# Side-chain replacements in a minibinder against proteasome assembly chaperone 3

The target was proteasome assembly chaperone 3 from Agaricomycetes.

Target sequence: MLEDVATDVVVQQFADRILVLVTQLGKVGSLIQASIPPTSVLPSVPPPNPNEPEIRPLPPPPPAIQLTPLFGTAPSEHMQTMHSLYVSQIATIVWVTKAQGIAEGTPRRNVVVGIALKRKPEGLSDSGRPYEKAVFCGVMDMLREILES

Starting binder sequence: NSISLELLMSILREYQEEARKNGEIESLAGFFEYVPAKLAERGPNSEEARRDAREYKAAAEALQ

Predicted structure:
Amino acid sequence: MLEDVATDVVVQQFADRILVLVTQLGKVGSLIQASIPPTSVLPSVPPPNPNEPEIRPLPPPPPAIQLTPLFGTAPSEHMQTMHSLYVSQIATIVWVTKAQGIAEGTPRRNVVVGIALKRKPEGLSDSGRPYEKAVFCGVMDMLREILES
Amino acid sequence: NSISLELLMSILREYQEEARKNGEIESLAGFFEYVPAKLAERGPNSEEARRDAREYKAAAEALQ
């Protein structure tokens, strides 16, 4: 439950890809593949801010990430931007987390992300930025918990 | 794509069981190829379901 909205995060590993599903609507929504050249260097997770040690910093998405829409359309340009941010960050977390436990020479799998988000409440459009940030960070926390377990 | 998470995960479990029985490698492309027939069999009889099935078939082709 994130910001009082039921949120599901599912991770399924396949031989060829890693599938991540994020849904607040009980359905798959849009599907987007994230890929990165195999020569690209993955970022490190930044150290926690000493003043806020409970906050888990996110690895910055590499600029080399390529996003390939597979199906679905975002309902607005804003939501399309949100989908791109989610997919980029999710793939980065998956790759960084897997690099820690993967033997040298193992190929990096592309990540396929299904995303279905509720739009923010209409009466909160001007003040919706904190809501969207909280949901985003919460999804990434849920993802990292799944991957680290 | 309007397939419920519950139905998709149910189809995934069937795919994984069949792949395991046949000694086949579990791939996302293979799973997406598996979905259209199972959606036709178990899903609603609607234009939305037929569109969803076509989307998974196209995604499977894109992943190859």

All structures and binding effects described here were predicted computationally, and none was measured.

## Ser27Ala+Phe31Trp

The Ser27Ala+Phe31Trp mutant greatly underperformed its parent, the starting design, in silico. Binder Ser27, in the loop before helix 2, had rested against target Asp16, and Phe31, in helix 2, against target Phe14. The mutant could not be placed reliably on the target, so its contacts were unknown. The larger indole may have crowded Phe14, but the loss of the serine hydroxyl could also have mattered.

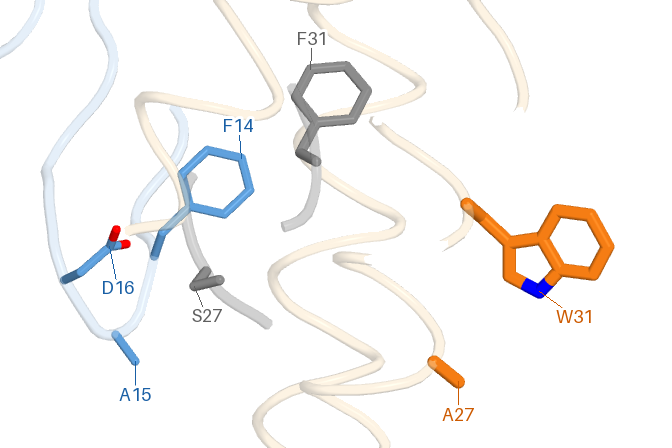
Ser27Ala+Phe31Trp overlaid on the parent's pose near target Phe14, Ala15 and Asp16, with old side chains gray, new ones orange and target residues blue. In every panel, a dashed line is a polar contact in that particular model; only those that persist from model to model count as bonds in the text.

## Ile3Leu+Glu55Tyr

Ile3Leu+Glu55Tyr performed about as well as the parent in silico and was not kept. In the binder's N-terminal loop, Leu3 preserved the backbone hydrogen bond to target Val28 but lost the packing against it, while binder Leu8 gained such a contact, perhaps in compensation. Binder Asn1 lost its hydrogen bond to target Gly29. In helix 3, Tyr55 lay against target Phe71 as glutamate had.

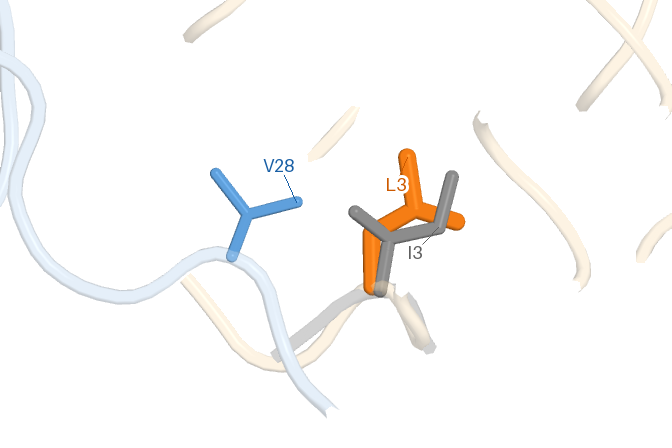
Ile3Leu beside target Val28.

## Glu26Leu

Glu26Leu made no appreciable difference in silico, and the parent was retained. With either side chain, this binder loop residue formed a hydrogen bond to target Ala15. The bond joined the two backbones, which probably explained why exchanging a charged group for a hydrophobic one was tolerated.

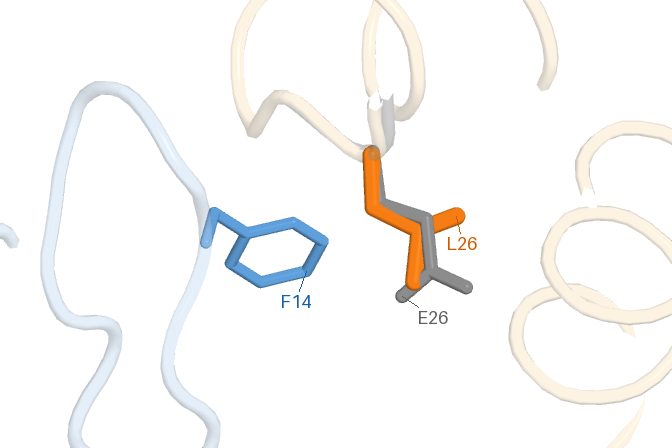
Glu26Leu near target Phe14.

## Leu12Gln+Glu55Asn

Leu12Gln+Glu55Asn outperformed the parent in silico and took its place. In helix 1, binder Leu12 had packed against target Gln12 and Phe14, whereas the new glutamine only grazed them. Asn55 maintained the contact with target Phe71. Binder Leu5 gained target Leu21, and binder Asn1 traded its hydrogen bond to target Gly29 for a packing contact. Removing a negative charge beside an aromatic ring may have helped, as may a resettling of helix 1, but the two replacements were not separated.

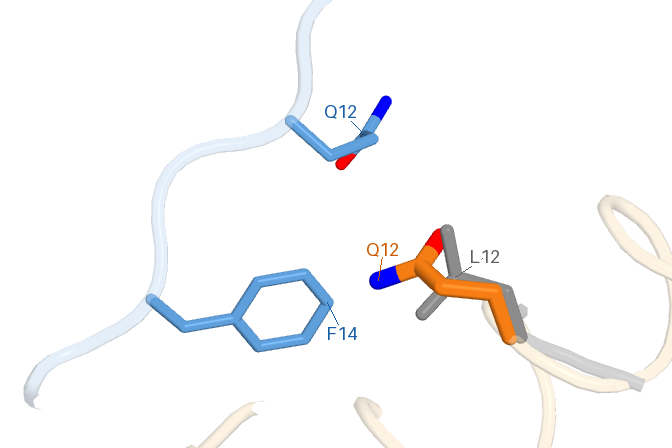
Binder Leu12Gln opposite target Gln12 and Phe14.

## Leu63Gln

The Leu63Gln mutant underperformed the new parent in silico. At the end of helix 3, binder Leu63 had lain against target Arg17 and formed a backbone hydrogen bond with it. Glutamine also touched and hydrogen-bonded to Arg17, so the contacts offered little explanation. A polar amide may have been less suited than leucine to the aliphatic stem of the arginine and to nearby target Leu70.

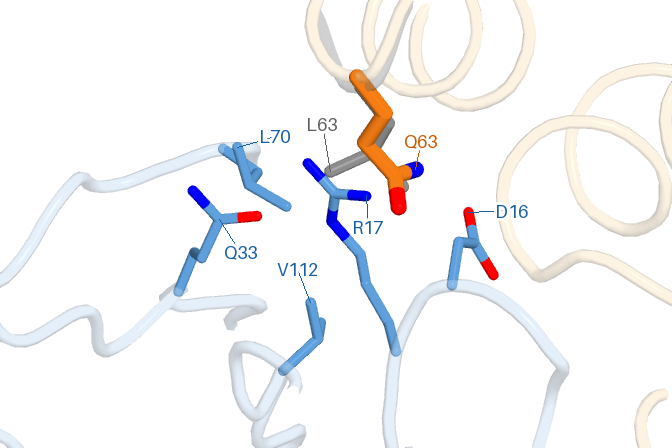
Leu63Gln among target Asp16, Arg17, Gln33, Leu70 and Val112.

## Leu63Met

Leu63Met underperformed in silico, so leucine stayed. Methionine still leaned on target Arg17, but the backbone hydrogen bond was gone. Hydrophobicity alone thus seemed insufficient here. Both methionine and glutamine are longer and more flexible than leucine, and may have seated the end of the helix less well.

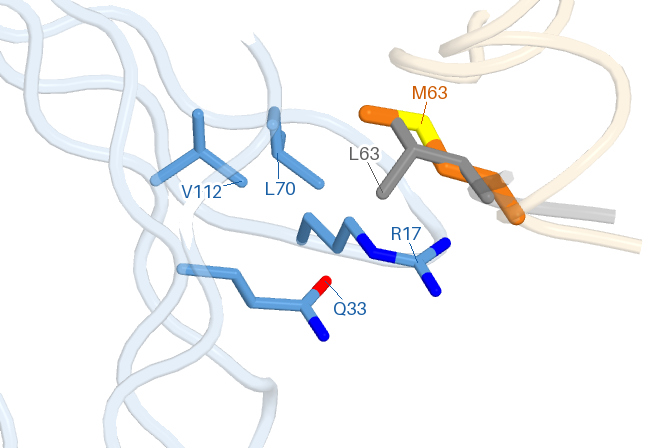
Leu63Met with target Arg17, Gln33, Leu70 and Val112.

## Ala29Ile

With Ala29Ile, the binder outperformed its parent in silico, and the replacement was carried forward. Near the start of helix 2, both residues made a backbone hydrogen bond to target Asp16. The only added contact lay elsewhere, between binder Leu63 and target Leu70. The benefit may therefore have been indirect, with the larger aliphatic side chain adjusting how the helices met the target.

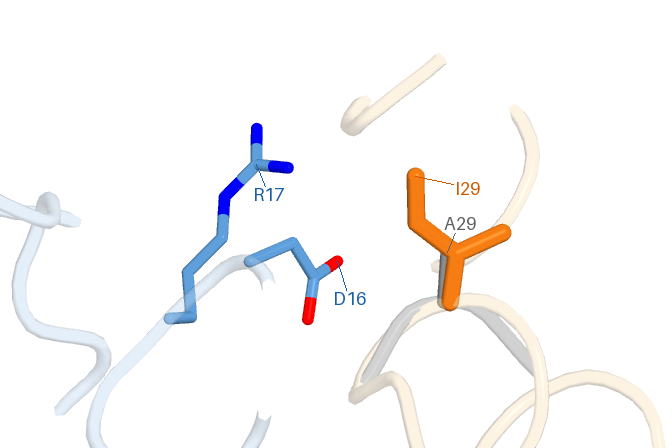
Ala29Ile next to target Asp16 and Arg17.

## Ser2Gly

The Ser2Gly mutant outperformed the parent in silico and became the new parent. In the N-terminal loop, serine had only brushed target Lys27, and glycine made similarly faint contact with target Lys27 and Val28. Binder Asn1 lost its contacts with target Gly29 and Phe71, while binder Leu8 came to rest on target Val28. The backbone freedom of glycine may have let the loop accommodate this hydrophobic pairing.

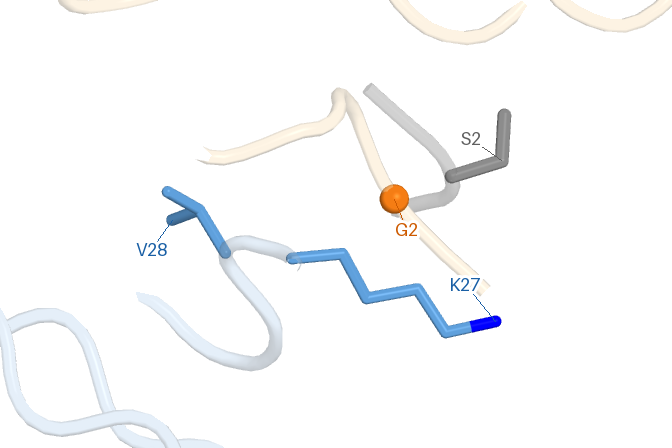
Ser2Gly alongside target Lys27 and Val28.

## Leu28His

Leu28His underperformed the parent by a wide margin in silico. At the start of helix 2, binder Leu28 had nestled among target Phe14, Arg17, Leu19 and Val112, with a backbone hydrogen bond to Asp16. Histidine retained all of these contacts, suggesting that the cost lay in placing a polar imidazole in a largely hydrophobic pocket. Elsewhere, binder Gln12 gained contact with target Gln12, and binder Leu8 left target Val28.

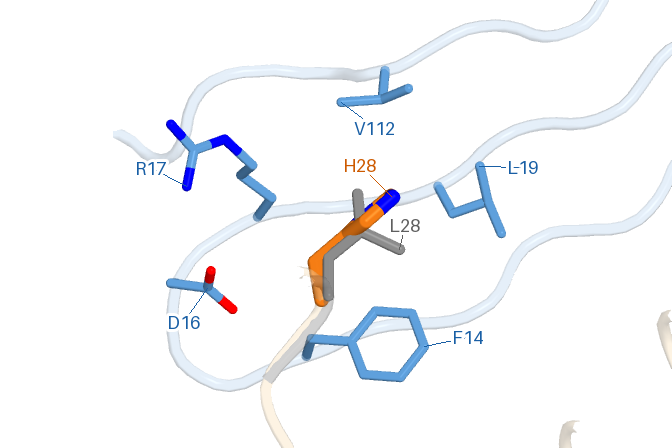
Leu28His amid target Phe14, Asp16, Arg17, Leu19 and Val112.

## Ile29Lys+Asn55Asp

In silico, Ile29Lys+Asn55Asp greatly underperformed the parent. Lys29 kept the backbone hydrogen bond to target Asp16, and Asp55 stayed against target Phe71. Binder Ser27 gained contact with Asp16, but binder Leu63 lost target Leu70. A positive charge near target Arg17 or a carboxylate against Phe71 could each have been unfavorable, and their shares could not be assigned.

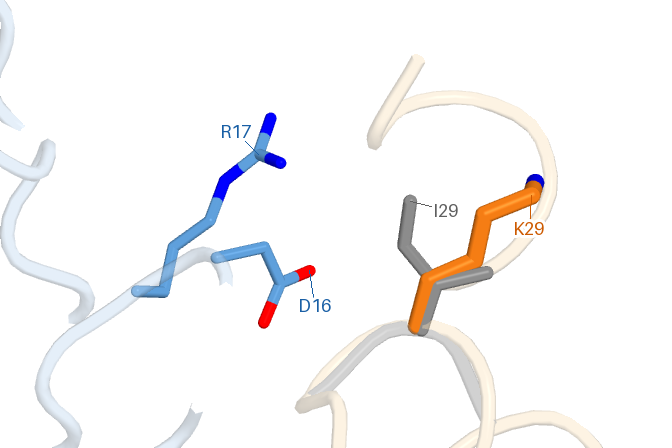
Ile29Lys near target Asp16 and Arg17.

## Leu28Gly

The Leu28Gly mutant underperformed the parent in silico. Glycine preserved the backbone hydrogen bond to target Asp16 but vacated the pocket. Binder Ile29 lost its own bond to Asp16, and binder Ile3 and Leu8 stopped packing against target Val28. New contacts, including binder Phe32 with target Val112 and Ile29 with target Arg17, may have partly compensated. Emptying the pocket appeared less costly than filling it with histidine.

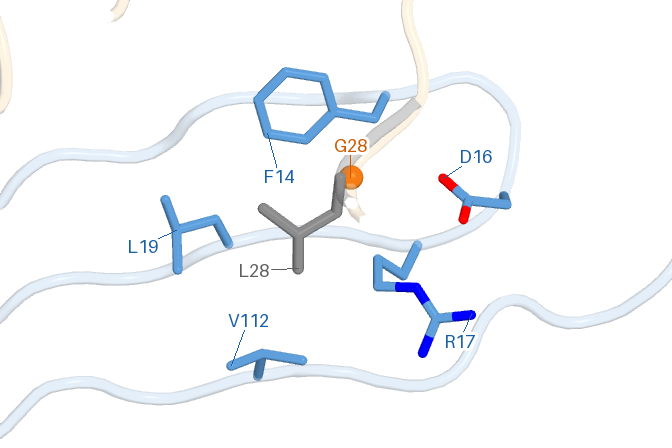
Leu28Gly with target Phe14, Asp16, Arg17, Leu19 and Val112.

## Phe31Ile+Leu63Phe

Phe31Ile+Leu63Phe underperformed severely in silico. Ile31 still touched target Phe14, while Phe63 kept the interactions with target Arg17 and Leu70 and also reached Val112. However, binder Ile3 lost its packing with target Val28, and binder Leu5 with target Leu21. The bulkier residue 63 may have shifted the binder, or the aromatic pairing with Phe14 may have been important.

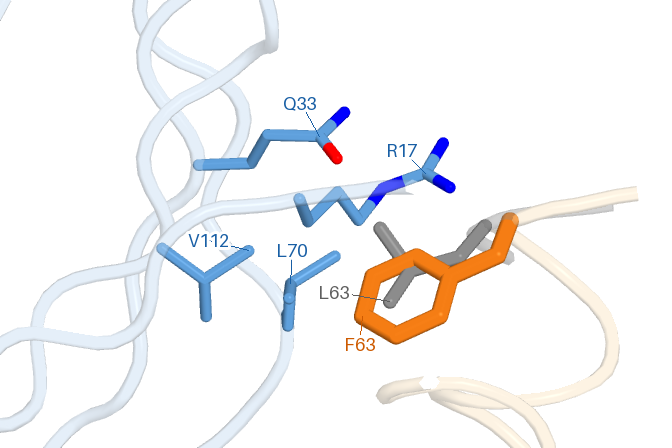
Leu63Phe among target Arg17, Gln33, Leu70 and Val112.

## Ser27Thr

Ser27Thr roughly matched the parent in silico and was not adopted. In the parent, this loop serine only skimmed target Phe14, Ala15 and Asp16. Threonine, which keeps the hydroxyl and adds a methyl group, made firmer contact with Asp16, with no evident predicted benefit.

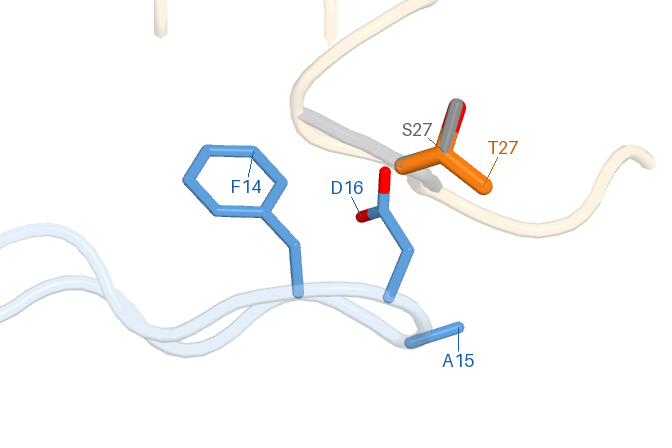
Ser27Thr beside target Phe14, Ala15 and Asp16.

## Gln12Leu+Asn55Glu

Gln12Leu+Asn55Glu, which restored two starting residues, greatly underperformed the parent in silico. Binder Leu12 again packed against target Gln12 and Phe14, Glu55 remained on target Phe71, and binder Asn1 recovered its original contacts. Meanwhile, binder Leu5 lost target Leu21 and Thr23, and binder Leu8 lost target Val28. This supported the earlier paired result and suggested that seating the start of helix 1 mattered more than contact at position 12.

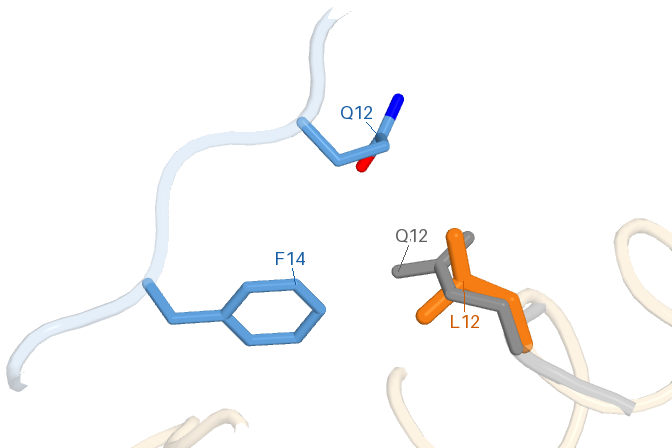
Binder Gln12Leu facing target Gln12 and Phe14.

## Ile29Leu

The Ile29Leu mutant was on a par with the parent in silico, and isoleucine was retained. The backbone hydrogen bond to target Asp16 persisted. Binder Leu5 lost target Leu21 and binder Leu63 lost target Leu70 without a clear penalty, so those contacts alone were unlikely to explain the earlier gains. Either large aliphatic residue seemed to suit position 29.

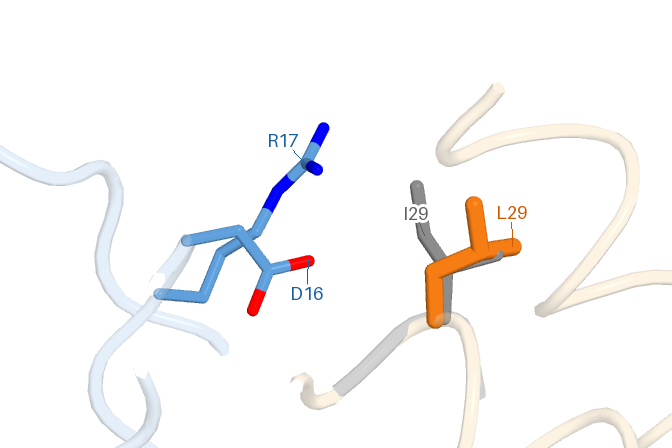
Ile29Leu next to target Asp16 and Arg17.

## Met9Lys+Asn55Ser

Met9Lys+Asn55Ser underperformed the parent by a large margin in silico. In helix 1, Met9 had covered the target strand residues Val10 and Gln12, whereas lysine found no stable partner. Ser55 still met target Phe71. Binder Asn1 regained its bond to target Gly29, but binder Leu5 and Leu8 lost target Leu21 and Val28, respectively. Losing a nonpolar cover over the strand was a plausible cause, although the serine may have contributed.

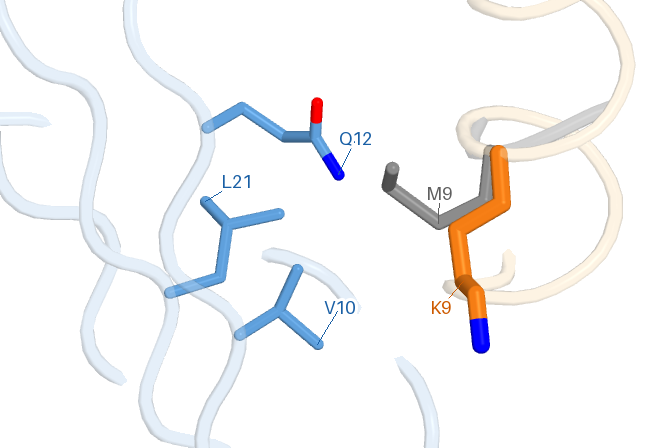
Met9Lys near target Val10, Gln12 and Leu21.

## Tyr34Phe

Tyr34Phe left performance in silico essentially unchanged and was not kept. Neither residue at this helix 2 position made lasting contact with the target, consistent with the hydroxyl being dispensable for predicted binding.

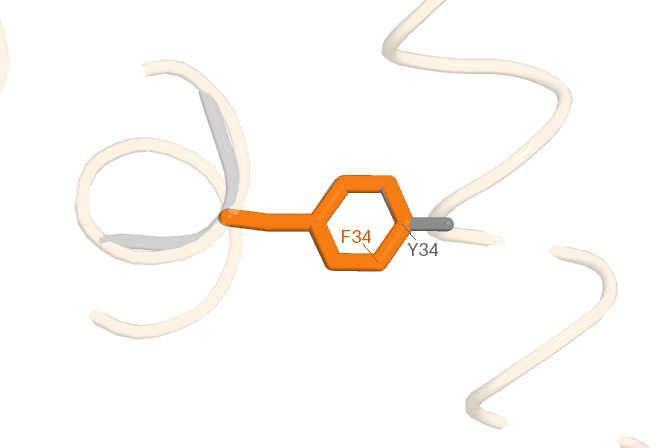
Tyr34Phe, with no target residue near enough to be shown.

## Leu28Val

Leu28Val performed comparably to the parent in silico and did not displace it. Valine kept target Phe14, Arg17 and the backbone hydrogen bond to Asp16, but no longer reached Leu19 or Val112. Binder Phe31 and Phe32, respectively, took over those two contacts, while binder Ile3 lost its packing with target Val28. A smaller aliphatic residue apparently sufficed when neighboring rings covered the rest of the pocket.

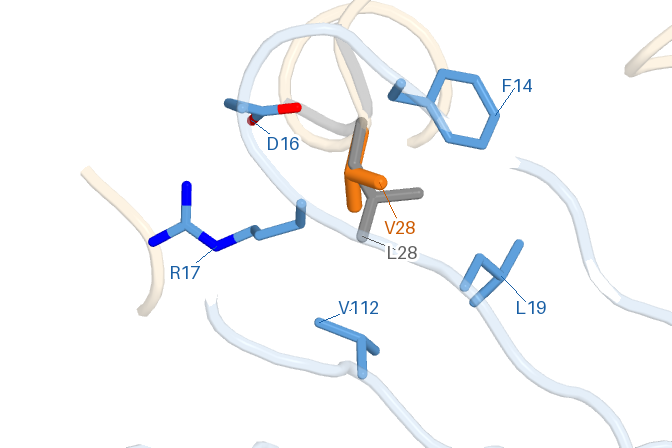
Leu28Val amid target Phe14, Asp16, Arg17, Leu19 and Val112.

## Ser2Gly+Leu12Gln+Ala29Ile+Glu55Asn

The best design carried Ser2Gly+Leu12Gln+Ala29Ile+Glu55Asn. It greatly outperformed the starting design in silico, and its interface was predicted with confidence.

Final binder sequence: NGISLELLMSIQREYQEEARKNGEIESLIGFFEYVPAKLAERGPNSEEARRDARNYKAAAEALQ

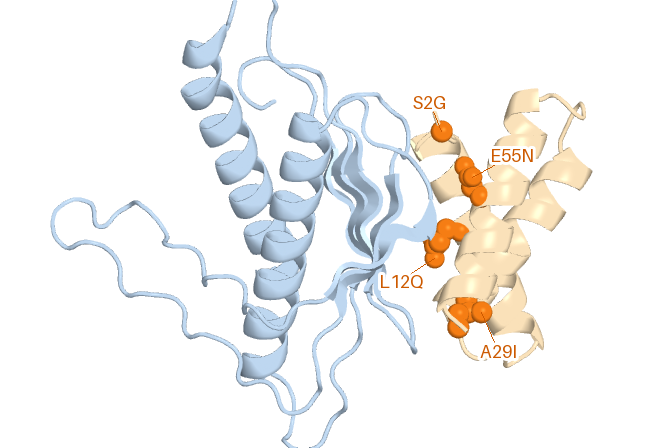
The final complex, with the target pale blue, the binder pale orange and side chains that differ from the start as orange spheres.

The predictions favored a mostly hydrophobic interface, edged by backbone hydrogen bonds from binder positions 3, 5 and 26 to target Val28, Gly26 and Ala15, respectively, and from positions 28 and 29 to target Asp16. Binder Ile3, Leu5, Leu8 and Met9 provided nonpolar cover around target Val10, Leu21 and Val28. Binder Phe31 and Phe32 met target Phe14 and Leu31, and binder Asn55, Tyr56 and Ala59 gathered around target Phe71.

Among the binder residues tried, the models preferred leucine or valine at position 28, isoleucine or leucine at 29, leucine at 63 and glycine at 2. Glutamine at 12 and asparagine at 55 were favored as a pair, while positions 26, 27 and 34 tolerated their single replacements.

The predictions disfavored histidine or glycine at 28 and glutamine or methionine at 63. On the weaker evidence of paired replacements, they also argued against lysine at 9 or 29, an acidic residue at 55, phenylalanine at 63 and exchanging Phe31. Additional contacts did not reliably improve predicted binding, which seemed to depend more on matching each side chain's polarity and shape to its site.